# Mutating a minibinder against an HxlR family regulator

Our target was an HxlR family transcriptional regulator from Paenibacillus: MSLPKKTFLCEKELTISVISGKWKPMILWYLGQQETRRFCELKKMLLPVTQKILTNQLRELEEDLLIHREVYPVYPAKVEYSLTEHGKSIIPILEMMKKWGDNYKQSVVGYEVEIKDPNWEQIAEQS

The starting binder had 63 residues: DEEDDDELIDRILERLEDYAAFNPAVRRLYRRIRRRKRRGERDDEFDDDIEVAIWYLEKYFDF

A model of the two together, with the target as the first chain:
């Protein structure tokens, strides 16, 4: 009797499976800026994300042990998220990805690259 | 297959109504979400109320 097996080509594929997609890198990045963030705060920062999409993304990150959820159900209700130690360890990877992207965009031919999220720059400058 | 926020909110209210008779905290949350939805109040408090509602439904069901 054994646990379900997940098979990957390499450890890089495992990392990608945990952190990639339209929303997860941005969620992790914004949570790396502060000790905690409220659900409503994340939703506003990630618009036009829907409630269902953001909730599902956060559940996946929680299942992967990257974030912690704290629920305060008594009025006025709030739900807060923070990085776990695993989640914090991803931030340097995101910083390197940004640094690589900064260099790569200077070499791009055939299209114009526009970067719209100024908050992404703050963490790269601190590294 | 993708559910927009209004569809999600309606489904949440339907499920919460089933429990409102048995749990005063759920009843207060249900009434608050219903009232805010009706008034079009989509502020920070509403977003967190919806997330708490999902937390209740996850706790007691596979929502």

The site on the target included a basic rim of Arg38, Lys43, Lys44, Lys52, Arg59 and Arg69, polar Gln51 and Thr55, and nonpolar surface around Phe39, Val79 and Pro73. The binder met it mainly with its acidic third helix, helped by the first. All structures and outcomes here were computed, and none was measured. Each design was made from, and compared with, the best so far, which we'll call the working design.

1. We examined leucine 8 to valine, arginine 11 to glycine and glutamate 45 to serine together, and the result was a loss in predicted binding. In the first helix, Val8 no longer reached target Gln51, and in the third, Ser45 lost the hydrogen bond to target Tyr75. These losses, or glycine's poor fit to helices, may have outweighed removing a positive charge near target Lys52.

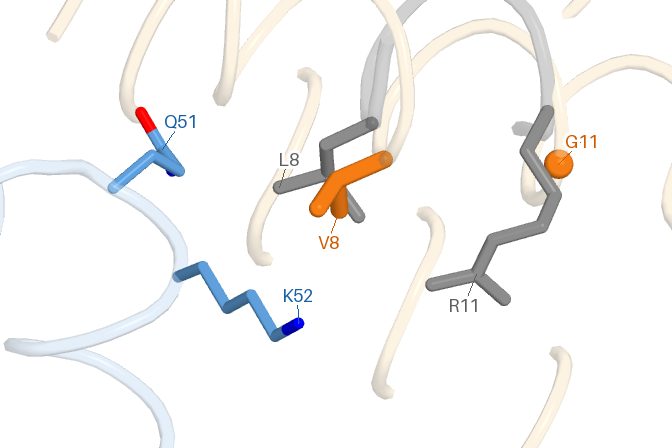
Leucine 8 to valine and arginine 11 to glycine, with old side chains gray, new ones orange, and target Gln51 and Lys52 blue. Only one of the repeated predictions is pictured each time, with dashes for its possible hydrogen bonds; the text counts only contacts that most of the models share.

2. For aspartate 48 to glutamate, the prediction was an improvement, and this became the working design. Both third-helix acids formed a salt bridge with target Arg38 and hydrogen bonds to the target backbone at Cys40 and Val79. Glutamate's extra methylene may have reached the same partners with less strain.

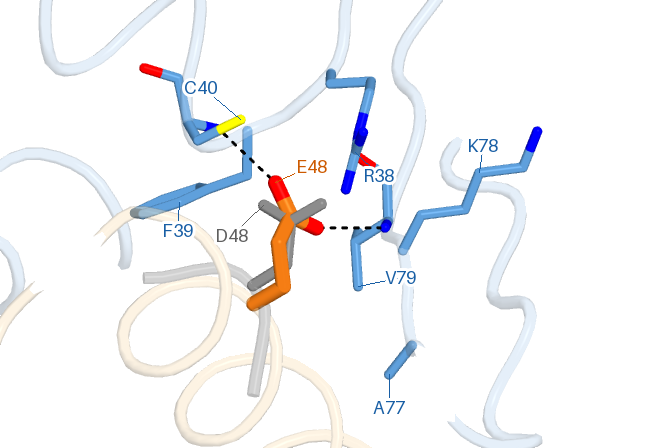
Aspartate 48 to glutamate, with target Arg38, Cys40, Lys78 and Val79.

3. With aspartate 5 to asparagine, modelled recognition of the target was poorer. This first-helix aspartate had rested against target Thr50 and Gln51 and bonded to the backbone of Gln51 and Lys52. Asparagine kept only the Lys52 bond, perhaps because an amide has one accepting oxygen where a carboxylate has two.

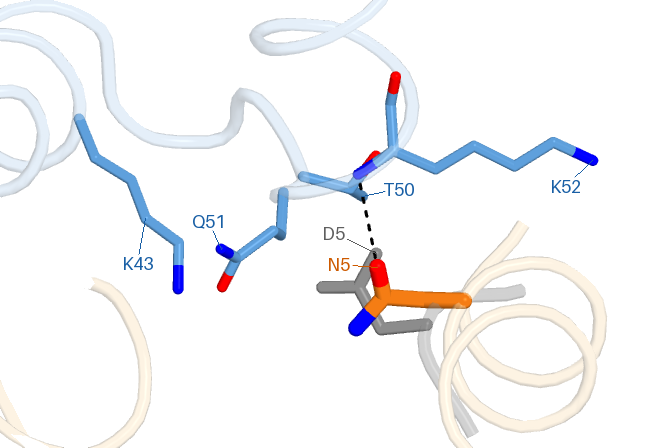
Aspartate 5 to asparagine, with target Thr50, Gln51 and Lys52.

4. The binder carrying aspartate 47 to tryptophan fell far below the working design in predicted binding. The third helix lost a salt bridge to target Lys43, contact with target Phe39 and a backbone hydrogen bond to target Gln51. A bulky neutral ring apparently could not replace a small acid beside that lysine.

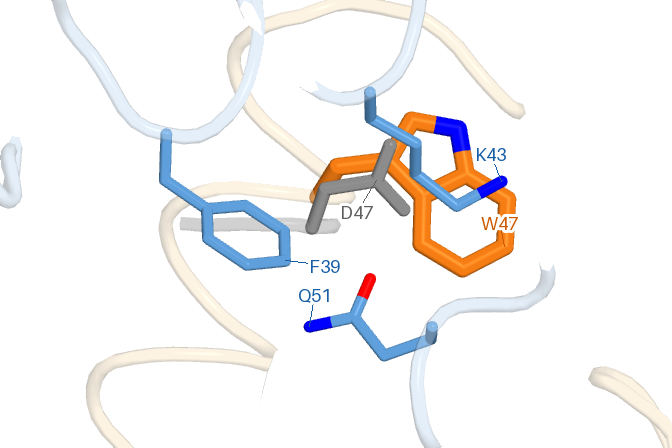
Aspartate 47 to tryptophan, with target Phe39, Lys43 and Gln51.

5. Once we had glutamate 51 to lysine, expected affinity was far lower. Midway along the third helix, the glutamate had touched target Phe39 and Val79 and hydrogen-bonded to target Gln51 and Thr55. The lysine variant could not be placed reliably, so repulsion from the basic site was only a possible explanation.

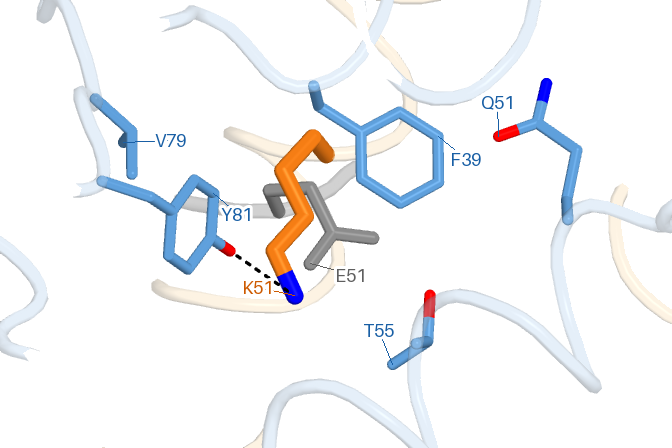
Glutamate 51 to lysine, with target Phe39, Thr55 and Val79.

6. Aspartate 44 to tyrosine, aspartate 47 to alanine and isoleucine 50 to valine gave a loss in computed binding. Salt bridges from the third helix to target Lys44 and Lys43 disappeared, while binder Val50 still touched target Gln51. The missing acids were the likeliest cause, though no mutation was isolated.

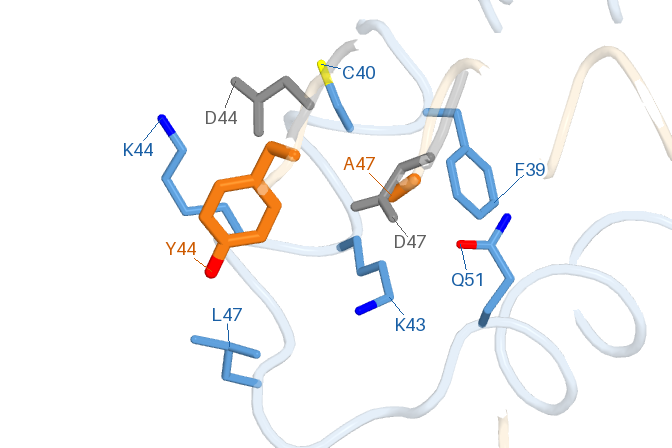
Aspartate 47 to alanine and aspartate 44 to tyrosine, with target Cys40, Lys43 and Lys44.

7. The computed verdict on glutamate 51 to glutamine was an improvement, and it was carried forward. Glutamine kept the hydrogen bonds to target Gln51 and Thr55 and still lay against target Phe39 and Val79. A neutral amide probably cost less to bury there than a charge.

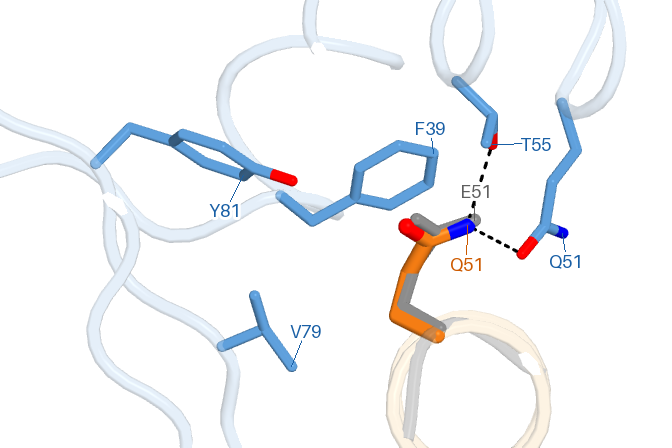
Glutamate 51 to glutamine, with target Phe39, Gln51, Thr55 and Val79.

8. With leucine 8 to phenylalanine, alanine 25 to glutamate and isoleucine 50 to leucine, predicted recognition was about the same, so the working design stayed. The ring reached beyond target Lys52 to Gln51 and Thr55, binder Leu50 kept its contact, and second-helix position 25 had none. Two hydrogen bonds to target Gln51 were lost, possibly offsetting the added packing.

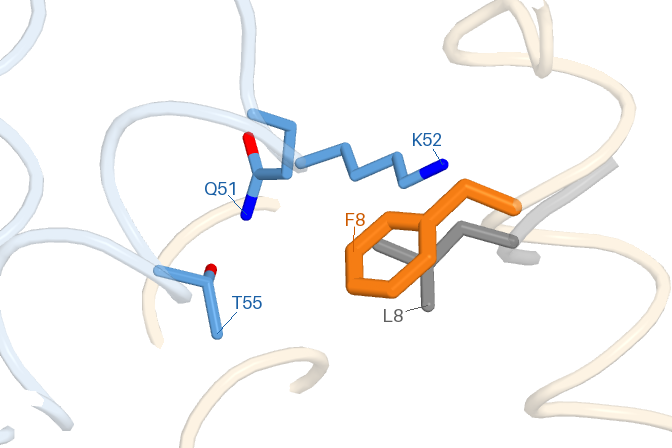
Leucine 8 to phenylalanine, with target Gln51, Lys52 and Thr55.

9. The binder carrying glutamate 48 to aspartate underperformed the working design in modelled binding. The shorter acid still paired with target Arg38 but lost its bonds to the target backbone at Cys40 and Val79. This reversal supported the idea that reach mattered here.

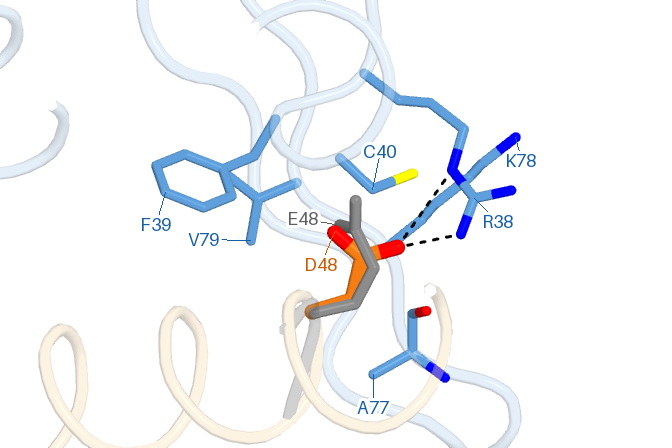
Glutamate 48 to aspartate, with target Arg38, Cys40 and Val79.

10. With aspartate 4 to glutamine, arginine 32 to isoleucine and glutamine 51 to methionine in place, predicted affinity was far lower. Methionine lay against target Phe39, Thr55 and Val79 without glutamine's hydrogen bonds, position 32 lost target Tyr75, and position 4 only grazed the target either way. Both losses plausibly contributed.

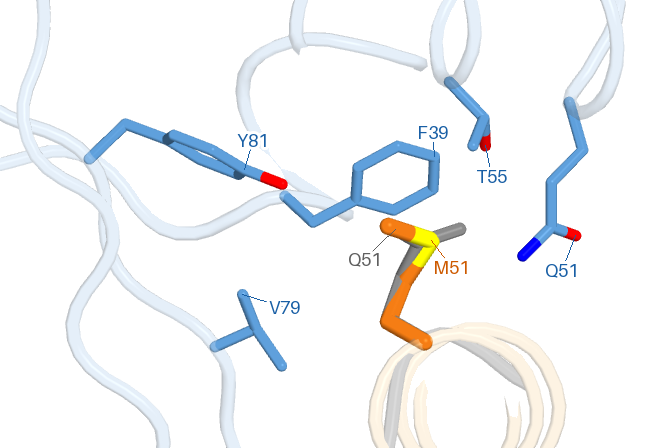
Glutamine 51 to methionine, with target Phe39, Thr55 and Val79.

11. We examined valine 52 to tryptophan, and the result was a large loss in predicted binding. This third-helix valine had touched only target Pro73, and tryptophan added Val71, Ala77 and a bond to the Tyr72 backbone. However, binder Glu48 and Trp55 both lost packing, suggesting that the ring crowded its neighbours out of place.

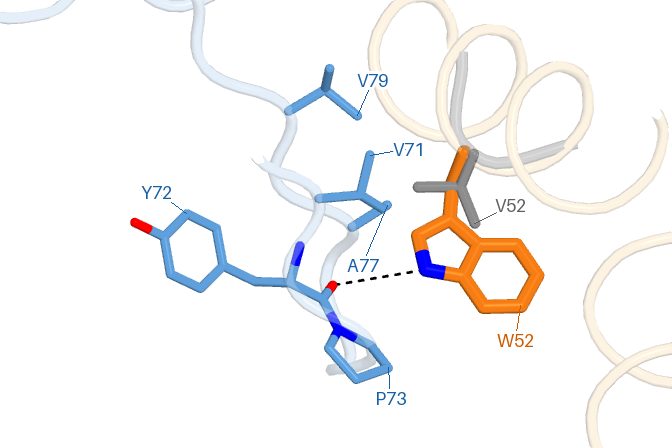
Valine 52 to tryptophan, with target Val71, Tyr72, Pro73 and Ala77.

12. For isoleucine 50 to asparagine, glutamine 51 to histidine and glutamate 58 to aspartate, the prediction was a major setback. Binder Asn50 hardly reached target Gln51, and Asp58, late in the third helix, kept the salt bridge to target Arg59 but lost Arg69. Histidine bonded to target Thr55 and Tyr81, so hydrogen bonding there was evidently not enough to rescue this combination.

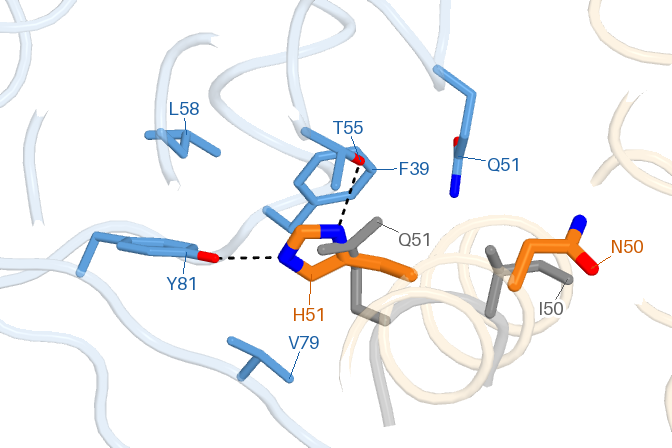
Glutamine 51 to histidine and isoleucine 50 to asparagine, with target Gln51, Thr55 and Tyr81.

13. With leucine 8 to phenylalanine, arginine 15 to leucine and arginine 28 to glutamate, modelled recognition was better, and all three entered the working design. Binder Phe8 again spread from target Lys52 to Gln51 and Thr55. Positions 15 and 28, in the first and second helices, made no lasting contact, but a more negative binder may have suited the basic site. Phenylalanine had also appeared in the neutral eighth design, so it could not take sole credit.

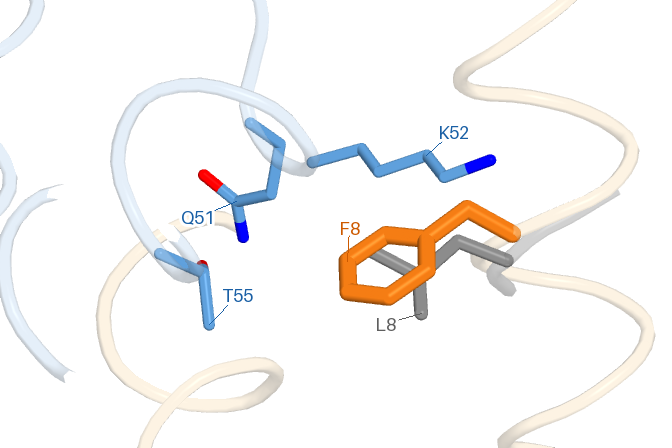
Leucine 8 to phenylalanine, with target Gln51, Lys52 and Thr55.

14. The binder carrying alanine 21 to proline, arginine 31 to glutamate and alanine 53 to glycine roughly matched the working design in predicted binding and was not kept. These positions, one per helix, did not steadily engage the target before or after. Proline and glycine can weaken helices, but no net cost appeared.

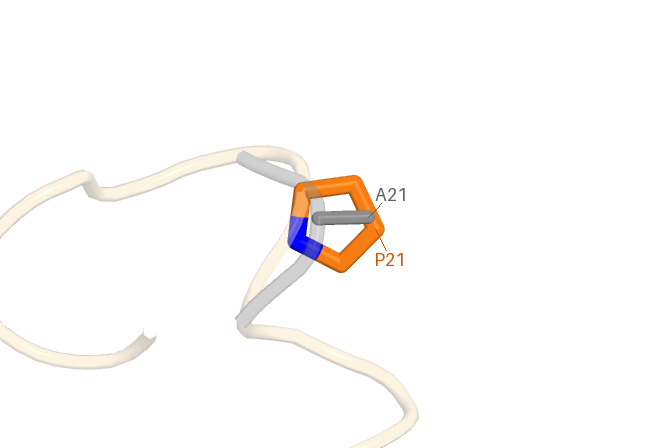
Alanine 21 to proline, with no target residue near enough to draw.

15. Once phenylalanine 8 to leucine, glutamate 48 to asparagine and glutamate 58 to arginine were in, expected affinity was far lower. Binder Leu8 lost target Thr55, and binder Asn48 lost target Arg38 and Cys40. The new arginine paired with target Glu62 but sat against Arg59 and Arg69, probably turning attraction into repulsion.

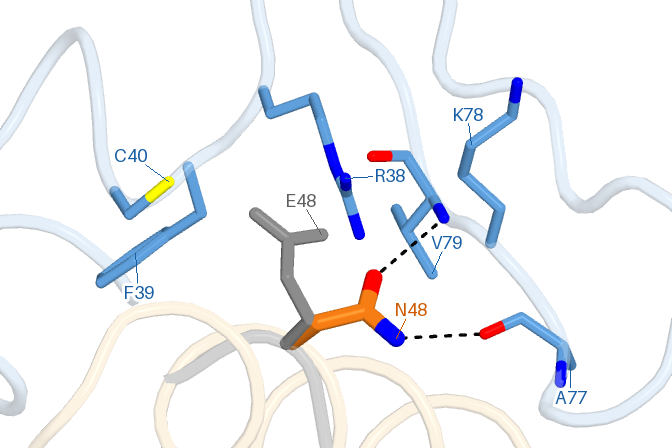
Glutamate 48 to asparagine, with target Arg38, Cys40, Ala77 and Val79.

16. We examined arginine 31 to glutamate alone, and predicted binding was about level with the working design, which stayed. Neither residue made lasting target contact from the second helix, so extra negative charge did not seem to help everywhere.

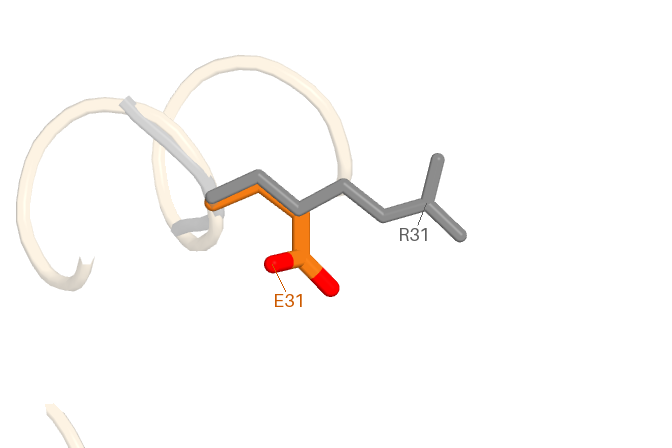
Arginine 31 to glutamate, with no target residue near enough to draw.

17. Isoleucine 50 to leucine was predicted to be a neutral change and was not adopted. Both side chains rested on target Gln51, which apparently accepted either shape at this size.

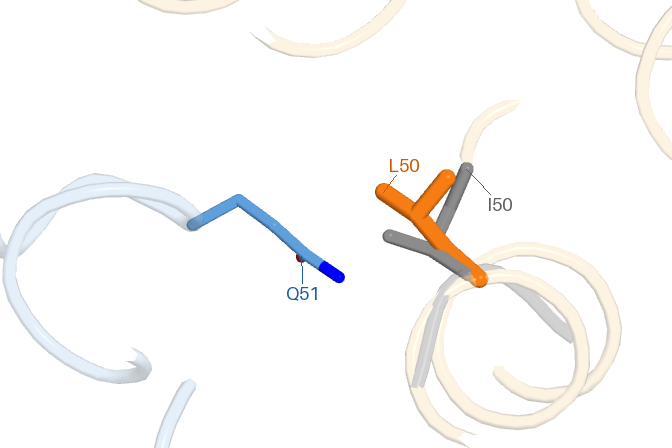
Isoleucine 50 to leucine, with target Gln51.

18. With arginine 32 to leucine, computed recognition was poorer. The arginine had reached from the second helix to target Tyr75, and leucine lost that contact. Arginine's length and flat, charged tip may have suited the aromatic ring.

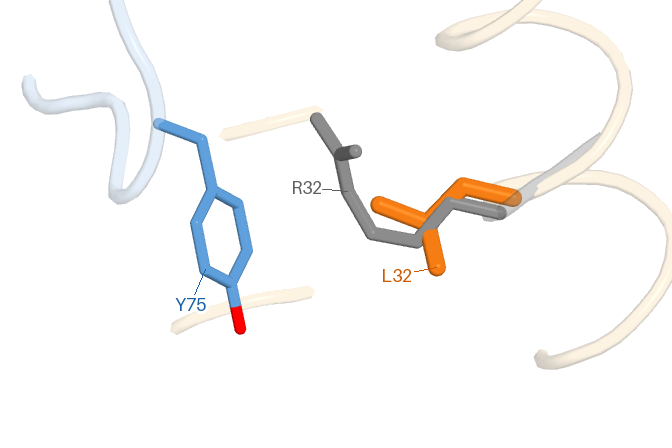
Arginine 32 to leucine, with target Tyr75.

The best overall was design 13, predicted to bind far better than the start, with a confidently modelled interface. It carried leucine 8 to phenylalanine, arginine 15 to leucine, arginine 28 to glutamate, aspartate 48 to glutamate and glutamate 51 to glutamine.

Its sequence was: DEEDDDEFIDRILELLEDYAAFNPAVRELYRRIRRRKRRGERDDEFDEDIQVAIWYLEKYFDF

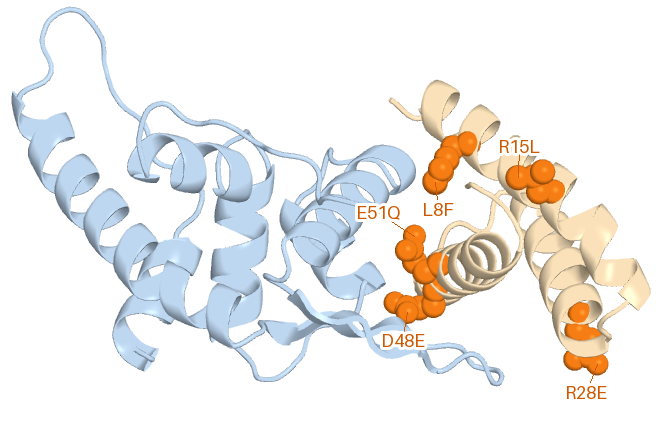
The whole final complex, with the target pale blue, the binder pale orange and side chains that differ from the start as orange spheres.

So what did this target want from a binder? The predictions favored a third helix with acids facing the basic rim: binder Asp44 at target Lys44, Asp47 at Lys43, Glu48 at Arg38, and Glu58 at Arg59 and Arg69, although positions 44 and 58 were changed only in combinations. The clearest preferences were for the longer acid at 48 and neutral, hydrogen-bonding glutamine at 51.

Around that core, they favored a binder with aspartate at 5 for the target backbone, arginine at 32, a compact valine at 52, and isoleucine or leucine at 50. Phenylalanine at 8 was favored only alongside the mutations at 15 and 28. They argued against tryptophan at 47 or 52, lysine at 51 and probably arginine at 58, and against giving up salt bridges to the rim.